# Substitutions in a minibinder against a Methanocella methyl-accepting chemotaxis protein

The target was a methyl-accepting chemotaxis protein from Methanocella, possibly a single domain of it.

Target sequence: MKDEYRSCNPGISLEGPLSEEERKTLERKLVKTLNWIGVKIPQEVELKGKKVPLKEVMWDLMSKKECFTEEEKKILYDLEYALERKLKEDIKDVGTDEDKAEVLGHYCEAMGLMRAIVSLKAMVETDRCHDDRQKLSRRITDRRKVEAENWLGFLKRIDIY

Starting binder sequence: SNYEDSIDVEEMEEIIKEVEELFKKLDLKDEDVRDLKEDFEGVKEDFEKYKDSDDPSDRFDLYFVQKDLKAVLELAQLFLAQQ

Predicted structure:
């Protein structure tokens, strides 16, 4: 149990019943998800009753050396949409479930799904087809820059910096 | 040929050393600095766990460890500049 939640760092006691103060802490951390450092993307996720091997799918997409075809872009958009719906369900369950272990499970999955969604968005934003050699170098660099800029921009908007 | 081209263990080791030097200069009385250091120690633990693994799931996680180390470095540099 305790090792399950290390990577999502819930900031509440793992023992005892869930207090409303603890629930508010988790809800605040979900909104403040400013720092995904150390958060793991789930190995698999259940989407519409099917277990999707999320890490494997994302790794295949991330390893592509060529431009995404229109079909691959559609797969990316469909996956992102499905993950966003699952994220909303997890956030709702954090706010409404009574069992602490279930709430923590939904919280940690929500954290990992947010990281997955941000990564998928960055892949689409940096996918510009040009010179293949130049494109590969640019894609890696642009993805890193977009993720860092989105992170810093978010921090500035909420007055942390 | 693919995801292997993006994982660079030697780069990660260099980043870790650089971040460790930055924390010697950072003011640990600042809560944000302490929080970043806790994140860094967790990511460093994950690096040691995954750096030599051939398991595909561990390689996926190591790719994100690399991104996390770069983020820690950038944030530590930002905090130092603000001191």
């Amino acid at each position: 149990m305790k090792d399950e939640y290390r990577s999502c760092n819930p900031g509440i006691s793992l023992e005892g019943p869930l207090s409303e103060e603890e629930r508010k802490t988790l809800e605040r951390k979900l909104v403040k998800t400013l720092n995904w450092i150390g958060v793991k993307i789930p190995q698999e996720v259940e989407l519409k009753g099917k277990k999707v091997p999320l890490k494997e799918v994302m790794w295949d997409l991330m390893s592509k050396k060529e431009c995404f075809t229109e079909e691959e872009k559609k797969i990316l958009y469909d996956l992102e949409y499905a993950l966003e719906r699952k994220l909303k369900e997890d956030i709702k369950d954090v706010g409404t479930d009574e069992d602490k272990a279930e709430v923590l499970g939904h919280y940690c999955e929500a954290m990992g799904l947010m990281r997955a969604i941000v990564s998928l968005k960055a892949m689409v934003e940096t996918d510009r087809c040009h010179d293949d050699r130049q494109k590969l170098s640019r894609r890696i660099t642009d993805r890193r820059k977009v993720e860092a800029e989105n992170w810093l921009g978010f921090l500035k908007r909420i007055d942390i910096y | 040929s693919n995801y292997e081209d993006s994982i660079d263990v030697e780069e990660m080791e260099e980043i870790i050393k650089e971040v460790e030097e930055l924390f010697k200069k950072l003011d640990l009385k600042d809560e944000d600095v302490r929080d970043l250091k806790e994140d860094f120690e967790g990511v460093k633990e994950d690096f040691e766990k995954y750096k030599d693994s051939d398991d595909p799931s561990d390689r996926f996680d190591l790719y994100f460890v690399q991104k996390d180390l770069k983020a820690v470095l950038e944030l530590a540099q930002l905090f130092l500049a603000q001191q």

Every structure and effect reported here was predicted computationally, not measured.

## Lysine 67 to leucine

Binder Lys67 formed a salt bridge with target Glu147. With leucine there, the binder was predicted to engage the target about as tightly as the starting design, which remained the current lead. Leu67 lay against target Ser137 and Ile140, and binder Asp68 paired with target Arg144, perhaps offsetting the lost bridge.

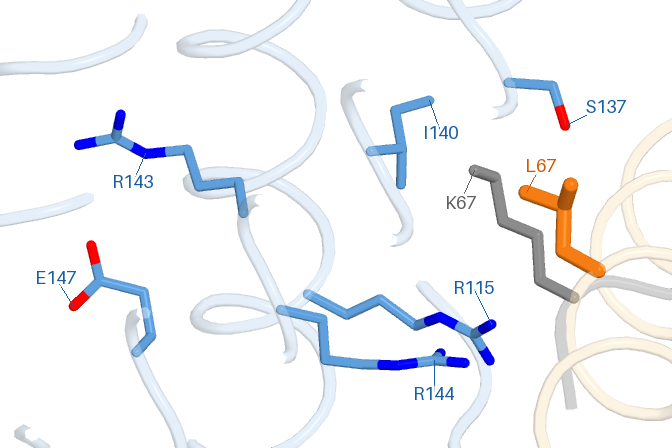
Lysine 67 (gray) to leucine (orange), with target residues including Ser137, Ile140 and Glu147 in blue. Dashes in these pictures mark polar contacts in a single prediction; the discussion ignores those that don't recur across predictions.

## Tyrosine 50 to phenylalanine

Binder Tyr50 rested against target Lys40. The call for phenylalanine: predicted binding was flat, and the lead stood. Phe50 kept the contact, suggesting that the hydroxyl added little.

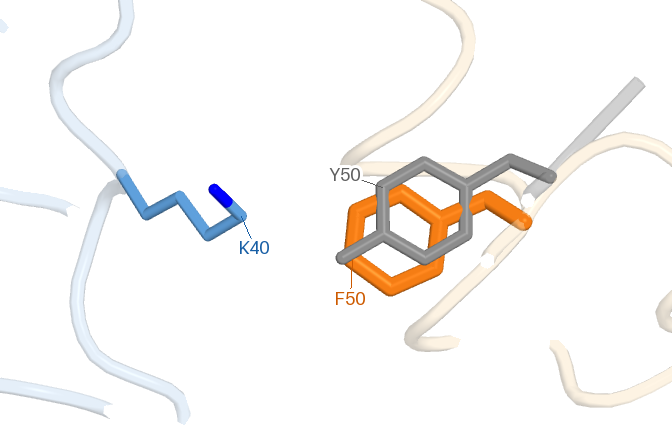
Tyrosine 50 to phenylalanine, beside target Lys40.

## Phenylalanine 60 to lysine

Phe60, on binder helix 3, nestled among target Ile41, Lys55, Met58, Trp59 and Met62. Looked at lysine here; the prediction was reduced binding, so it was dropped. Lys60 retained only Trp59. A flexible, charged chain probably covered this largely hydrophobic patch poorly.

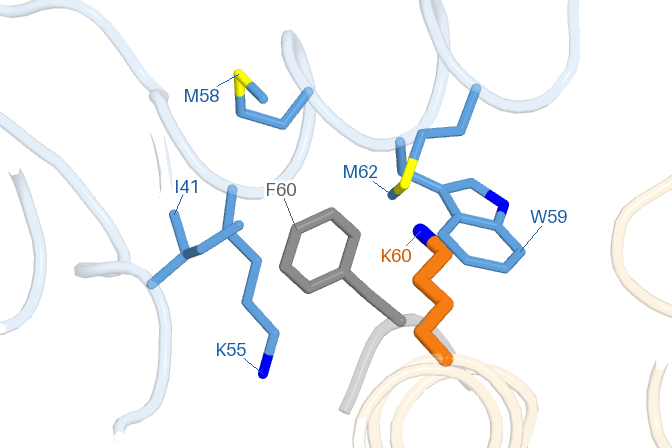
Phenylalanine 60 to lysine, among target Ile41, Lys55, Met58, Trp59 and Met62.

## Phenylalanine 60 to isoleucine, aspartate 68 to asparagine, glutamine 82 to histidine

Binder Phe60 covered that patch, while Gln82 had no stable partner. Binder Asp68 touched target Ile37, hydrogen-bonded to the Gly38 backbone and paired with Arg115. Predicted verdict on this entry: a severely impaired binder, not kept. It could not be placed reliably on the target. Losing the ring or the charge may have mattered, but neither was isolated.

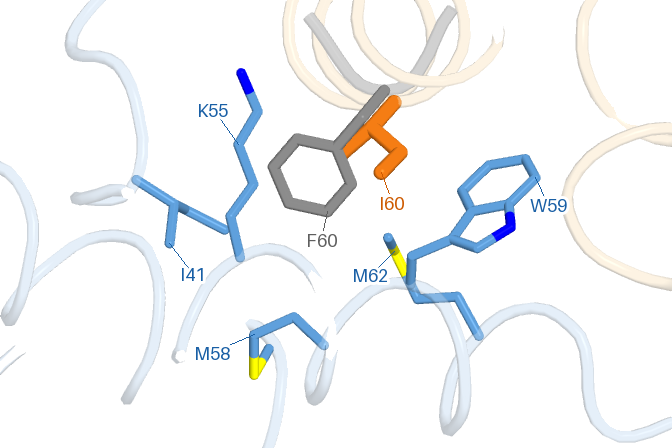
Phenylalanine 60 to isoleucine, with target Met58, Trp59 and Met62.

## Serine 1 to threonine, asparagine 2 to aspartate, serine 57 to tyrosine

Binder Ser1 grazed target Lys65, Asn2 grazed target Ser63 and Lys65, and Ser57 hydrogen-bonded to target Lys55. Honestly, the modelled mutant looked like a wash, and the lead stood. Thr1 and Asp2 stayed peripheral, while Tyr57 traded the hydrogen bond for contact with target Trp59, possibly an even exchange.

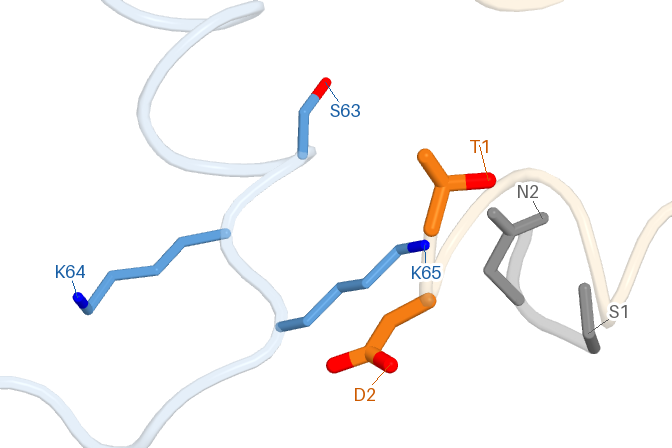
Serine 1 to threonine and asparagine 2 to aspartate near target Ser63, Lys64 and Lys65, with the old binder overlaid on the new pose.

## Tyrosine 3 to phenylalanine, arginine 59 to methionine

Tyr3, in the binder's opening loop, lay against target Trp59 and Ser63; binder Arg59 skimmed that tryptophan. The double mutant was expected to bind about as tightly as the current lead and was not kept. Phe3 met target Trp59 and Met62, while Met59 made no lasting contact. An aromatic ring at position 3 apparently sufficed.

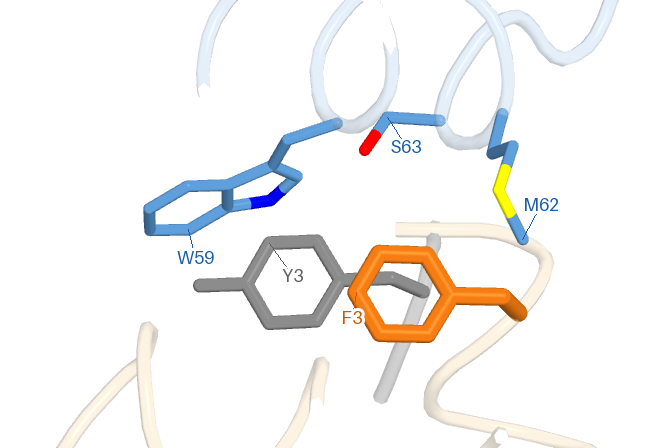
Tyrosine 3 to phenylalanine, with target Trp59, Met62 and Ser63.

## Leucine 36 to glutamate, aspartate 39 to arginine

On binder helix 2, Leu36 had no stable target partner and Asp39 touched target Ile37. The call for this pair: computed binding was down, so neither stayed. Glu36 found no partner. Arg39 hydrogen-bonded to the target backbone at Asn35 and Ile37 but approached Lys29. Charge repulsion, or a binder fold weakened by losing leucine, could have been responsible.

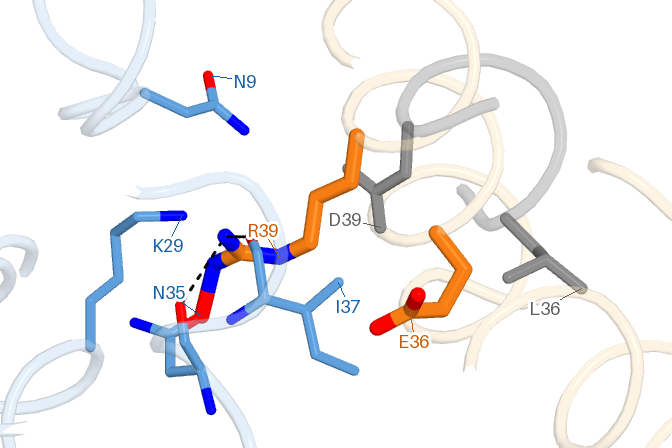
Leucine 36 to glutamate and aspartate 39 to arginine, with target Lys29, Asn35 and Ile37.

## Lysine 67 to glutamate, valine 72 to threonine

Binder Lys67 paired with target Glu147, and Val72 leaned on target Ile37. Looked at both substitutions together; the prediction was enhanced binding, making this the current lead. Glu67 only brushed target Arg115, and Thr72 target Ile37, while binder Tyr3 gained a backbone hydrogen bond with target Met62. An acid may have suited the nearby target arginines, though neither substitution could be credited alone.

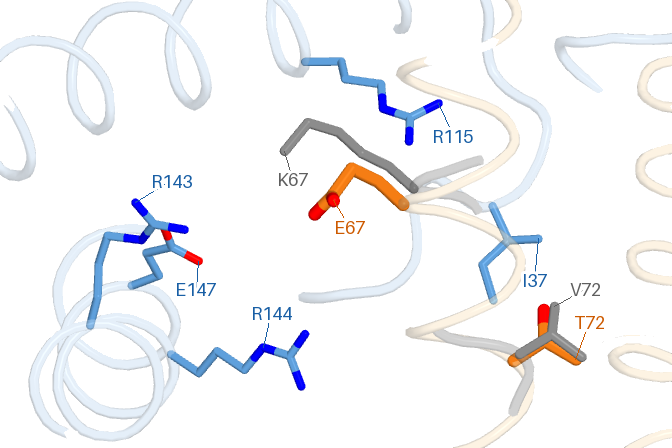
Lysine 67 to glutamate and valine 72 to threonine, with target Ile37, Arg115, Arg143, Arg144 and Glu147.

## Aspartate 68 to methionine

Binder Asp68 still engaged target Ile37, Gly38 and Arg115. Predicted verdict on the methionine entry: a greatly impaired binder, discarded. No dependable pose emerged. A long nonpolar chain probably could not replace a compact hydrogen-bonding group against the target backbone.

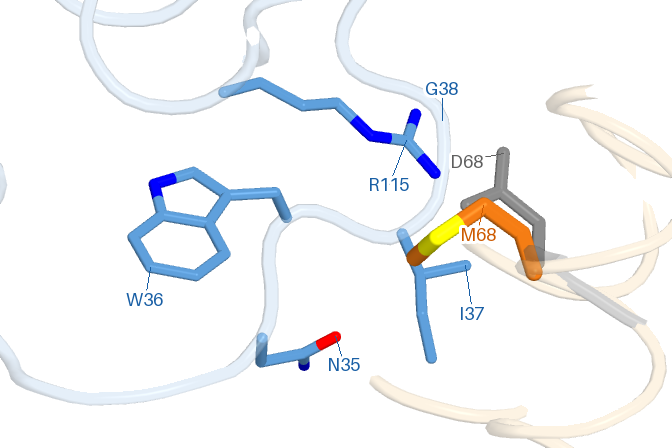
Aspartate 68 to methionine, overlaid on the earlier pose near target Ile37, Gly38 and Arg115.

## Tyrosine 3 to threonine, glutamate 74 to leucine

Binder Tyr3 now touched target Met62 and Met123, with hydrogen bonds to Thr126 and the Met62 backbone. Binder Glu74 paired with target Arg144. Honestly, the modelled mutant looked like a large step backward and was dropped. Thr3 reached target Trp59 and Met62 but not Met123 or Thr126, and Leu74 had no stable partner. Losing either the ring or the salt bridge could have hurt.

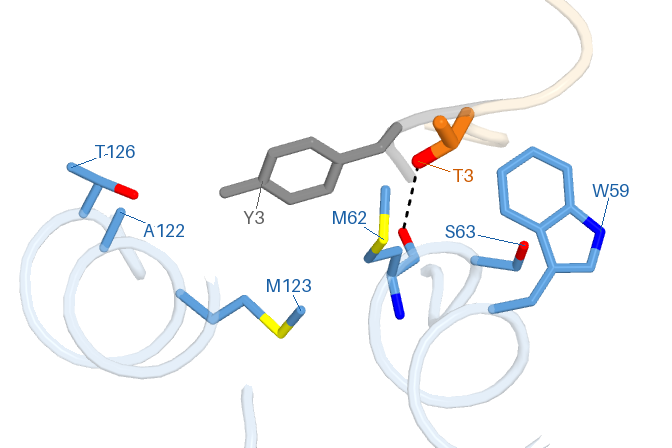
Tyrosine 3 to threonine, with target Trp59, Met62, Met123 and Thr126.

## Serine 1 to asparagine, glutamate 20 to aspartate, aspartate 61 to glutamate

Binder Ser1 skimmed the target around Lys64, Glu20 made no lasting contact, and Asp61 paired with target Lys55. The triple mutant was predicted to bind less tightly than the current lead and was set aside. Asn1 hydrogen-bonded to the target backbone at Lys65 and Glu66, Asp20 stayed unengaged, and Glu61 kept the bridge. Binder Asp46 lost its bridge to target Lys40, but the contacts gave no clear explanation.

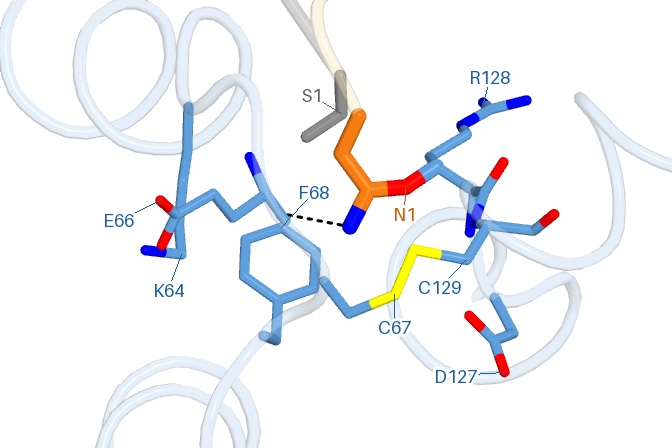
Serine 1 to asparagine, near target Lys64, Glu66 and Phe68.

## Serine 57 to lysine

Ser57, on binder helix 3, now hydrogen-bonded to target Gln43. The call for lysine: predicted binding was sharply up, and this became the current lead. Lys57 lay against target Trp59 and the pose shifted. Binder Tyr3 gained a hydrogen bond to that tryptophan, and binder Asp35 a bridge to target Lys29. Tyr57 had also reached Trp59 in a mutant that gained nothing, so the rearrangement may have mattered more than that contact.

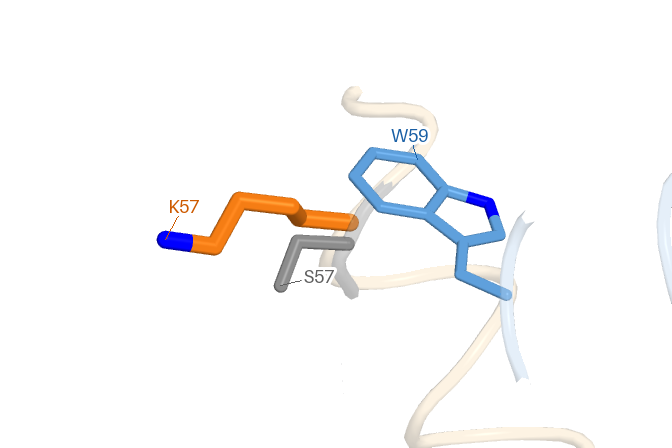
Serine 57 to lysine beside target Trp59, with the old binder overlaid on the new pose.

## Threonine 72 to methionine

Binder Thr72 only grazed target Ile37. Looked at methionine here; the prediction was greatly reduced binding, so threonine stayed. Met72 made fuller contact with Ile37, but binder Ala71 lost target Trp36. The extra bulk may have propped the helix away from this target loop.

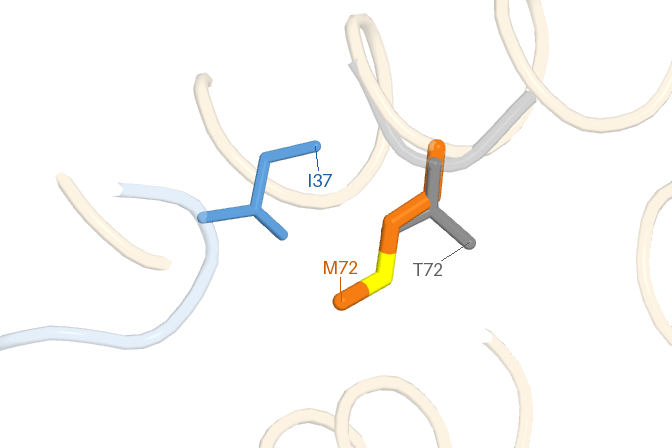
Threonine 72 to methionine, beside target Ile37.

## Aspartate 35 to glutamate, aspartate 61 to glutamate, aspartate 68 to serine

Binder Asp35 paired with target Lys29 and Lys32, Asp61 with target Lys55, and Asp68 engaged target Ile37, Gly38 and Arg115. Predicted verdict on this entry: an improved binder, adopted as the current lead. Glu35 added a bridge to target Arg28, plausibly through longer reach, and Glu61 kept Lys55. Ser68 gave up Arg115 but preserved the Ile37 contact and Gly38 hydrogen bond, suggesting that compact polarity mattered more there than charge. Individual contributions remained unresolved.

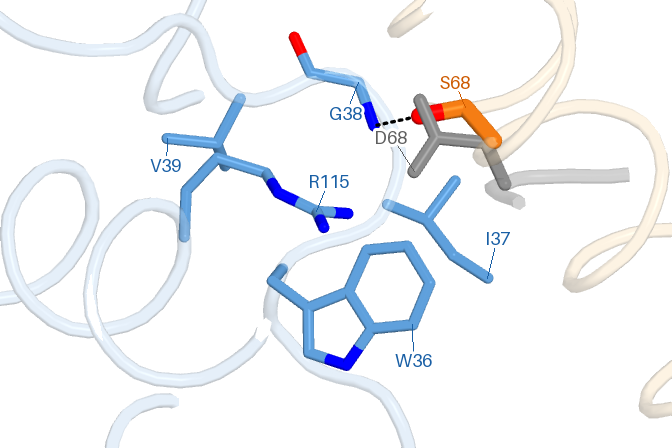
Aspartate 68 to serine, with target Ile37, Gly38 and Arg115.

## Glutamate 38 to glutamine, lysine 57 to asparagine, alanine 71 to methionine

Binder Glu38 brushed target Asn9, Lys57 lay on target Trp59, and Ala71 sat against target Trp36 and Ile37. Honestly, the modelled mutant looked like a major step backward and was discarded. Gln38 hydrogen-bonded to target Asn9 and Asn57 to target Lys55, while Met71 added target Leu34. However, binder Glu35 lost target Arg28, and Ser68 lost target Ile37. Crowding at position 71 or removal of Lys57 may have outweighed the additions.

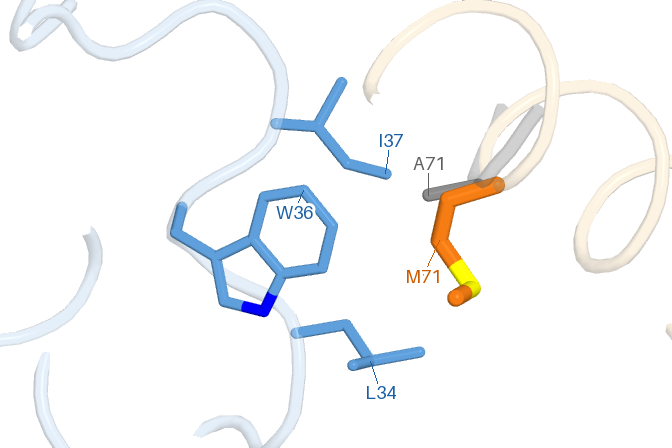
Alanine 71 to methionine, with target Leu34, Trp36 and Ile37.

## Glutamate 61 to proline, tyrosine 63 to phenylalanine

Binder Glu61 paired with target Lys55, and Tyr63 touched target Met62. The double mutant was predicted to bind far less tightly than the current lead and was dropped. Its placement was uncertain. Proline was the likelier cause, since it removed the charge and tends to disrupt helices.

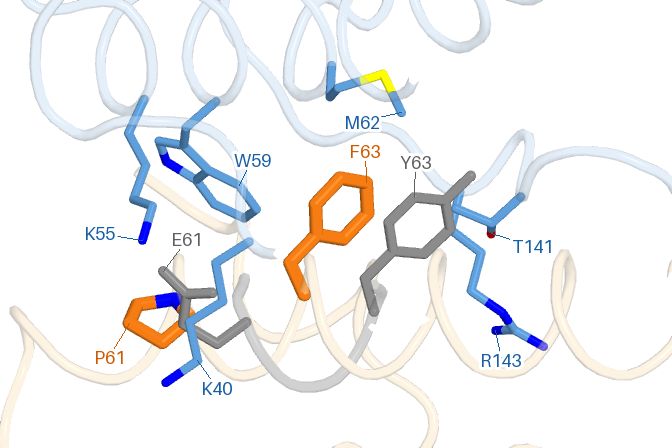
Glutamate 61 to proline and tyrosine 63 to phenylalanine, with target Lys55, Trp59 and Met62.

## Glutamate 61 to arginine, alanine 71 to glutamate

Binder Glu61 bridged to target Lys55, and Ala71 fitted against target Trp36 and Ile37. Predicted verdict on this entry: a severely impaired binder, not kept. No trustworthy pose was found. Arginine may have repelled Lys55, or glutamate may have forced charge against a hydrophobic surface.

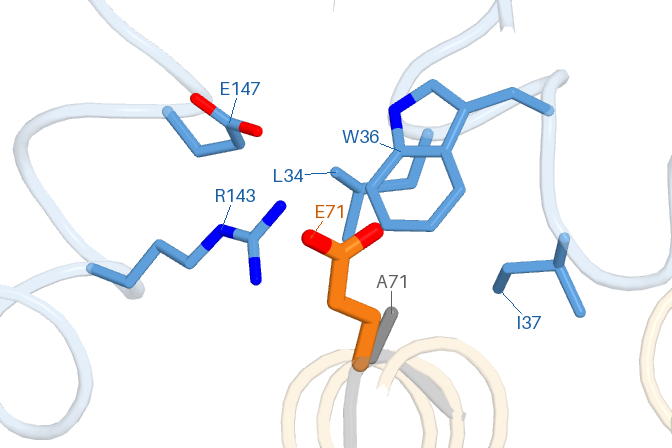
Alanine 71 to glutamate, overlaid on the earlier pose near target Leu34, Trp36 and Ile37.

## The final design and what the predictions favored

The best design carried aspartate 35 to glutamate, serine 57 to lysine, aspartate 61 to glutamate, lysine 67 to glutamate, aspartate 68 to serine and valine 72 to threonine. Its interface was confidently modelled, and its predicted binding far exceeded the starting design's.

Final binder sequence: SNYEDSIDVEEMEEIIKEVEELFKKLDLKDEDVRELKEDFEGVKEDFEKYKDSDDPKDRFELYFVQESLKATLELAQLFLAQQ

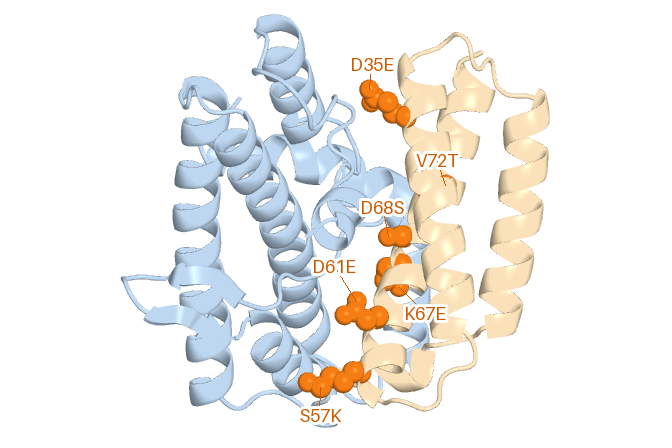
The final complex, with the target pale blue, the binder pale orange and side chains changed from the start as orange spheres.

The predictions favored aromatic cover for the target helix bearing Trp59 and Met62, most clearly from binder Phe60 and probably from a ring at position 3, with Lys57 alongside. Binder Tyr63 and Phe64 also lay there but were never tested alone.

Against the target's Trp36 to Gly38 loop, they favored compact binder residues: a hydrogen-bonding serine or aspartate at 68, alanine at 71, and threonine or valine at 72. Acids appeared to suit the surrounding basic surface, with binder Glu35 facing target Arg28, Lys29 and Lys32, and binder Glu61, Glu67 and Glu74 facing target Lys55, Arg143 and Arg144, respectively.

Single substitutions argued against lysine at binder position 60 and methionine at 68 or 72. Combined mutants cautioned, less conclusively, against bulk or charge at 71, arginine at 39 or 61, and proline within helix 3.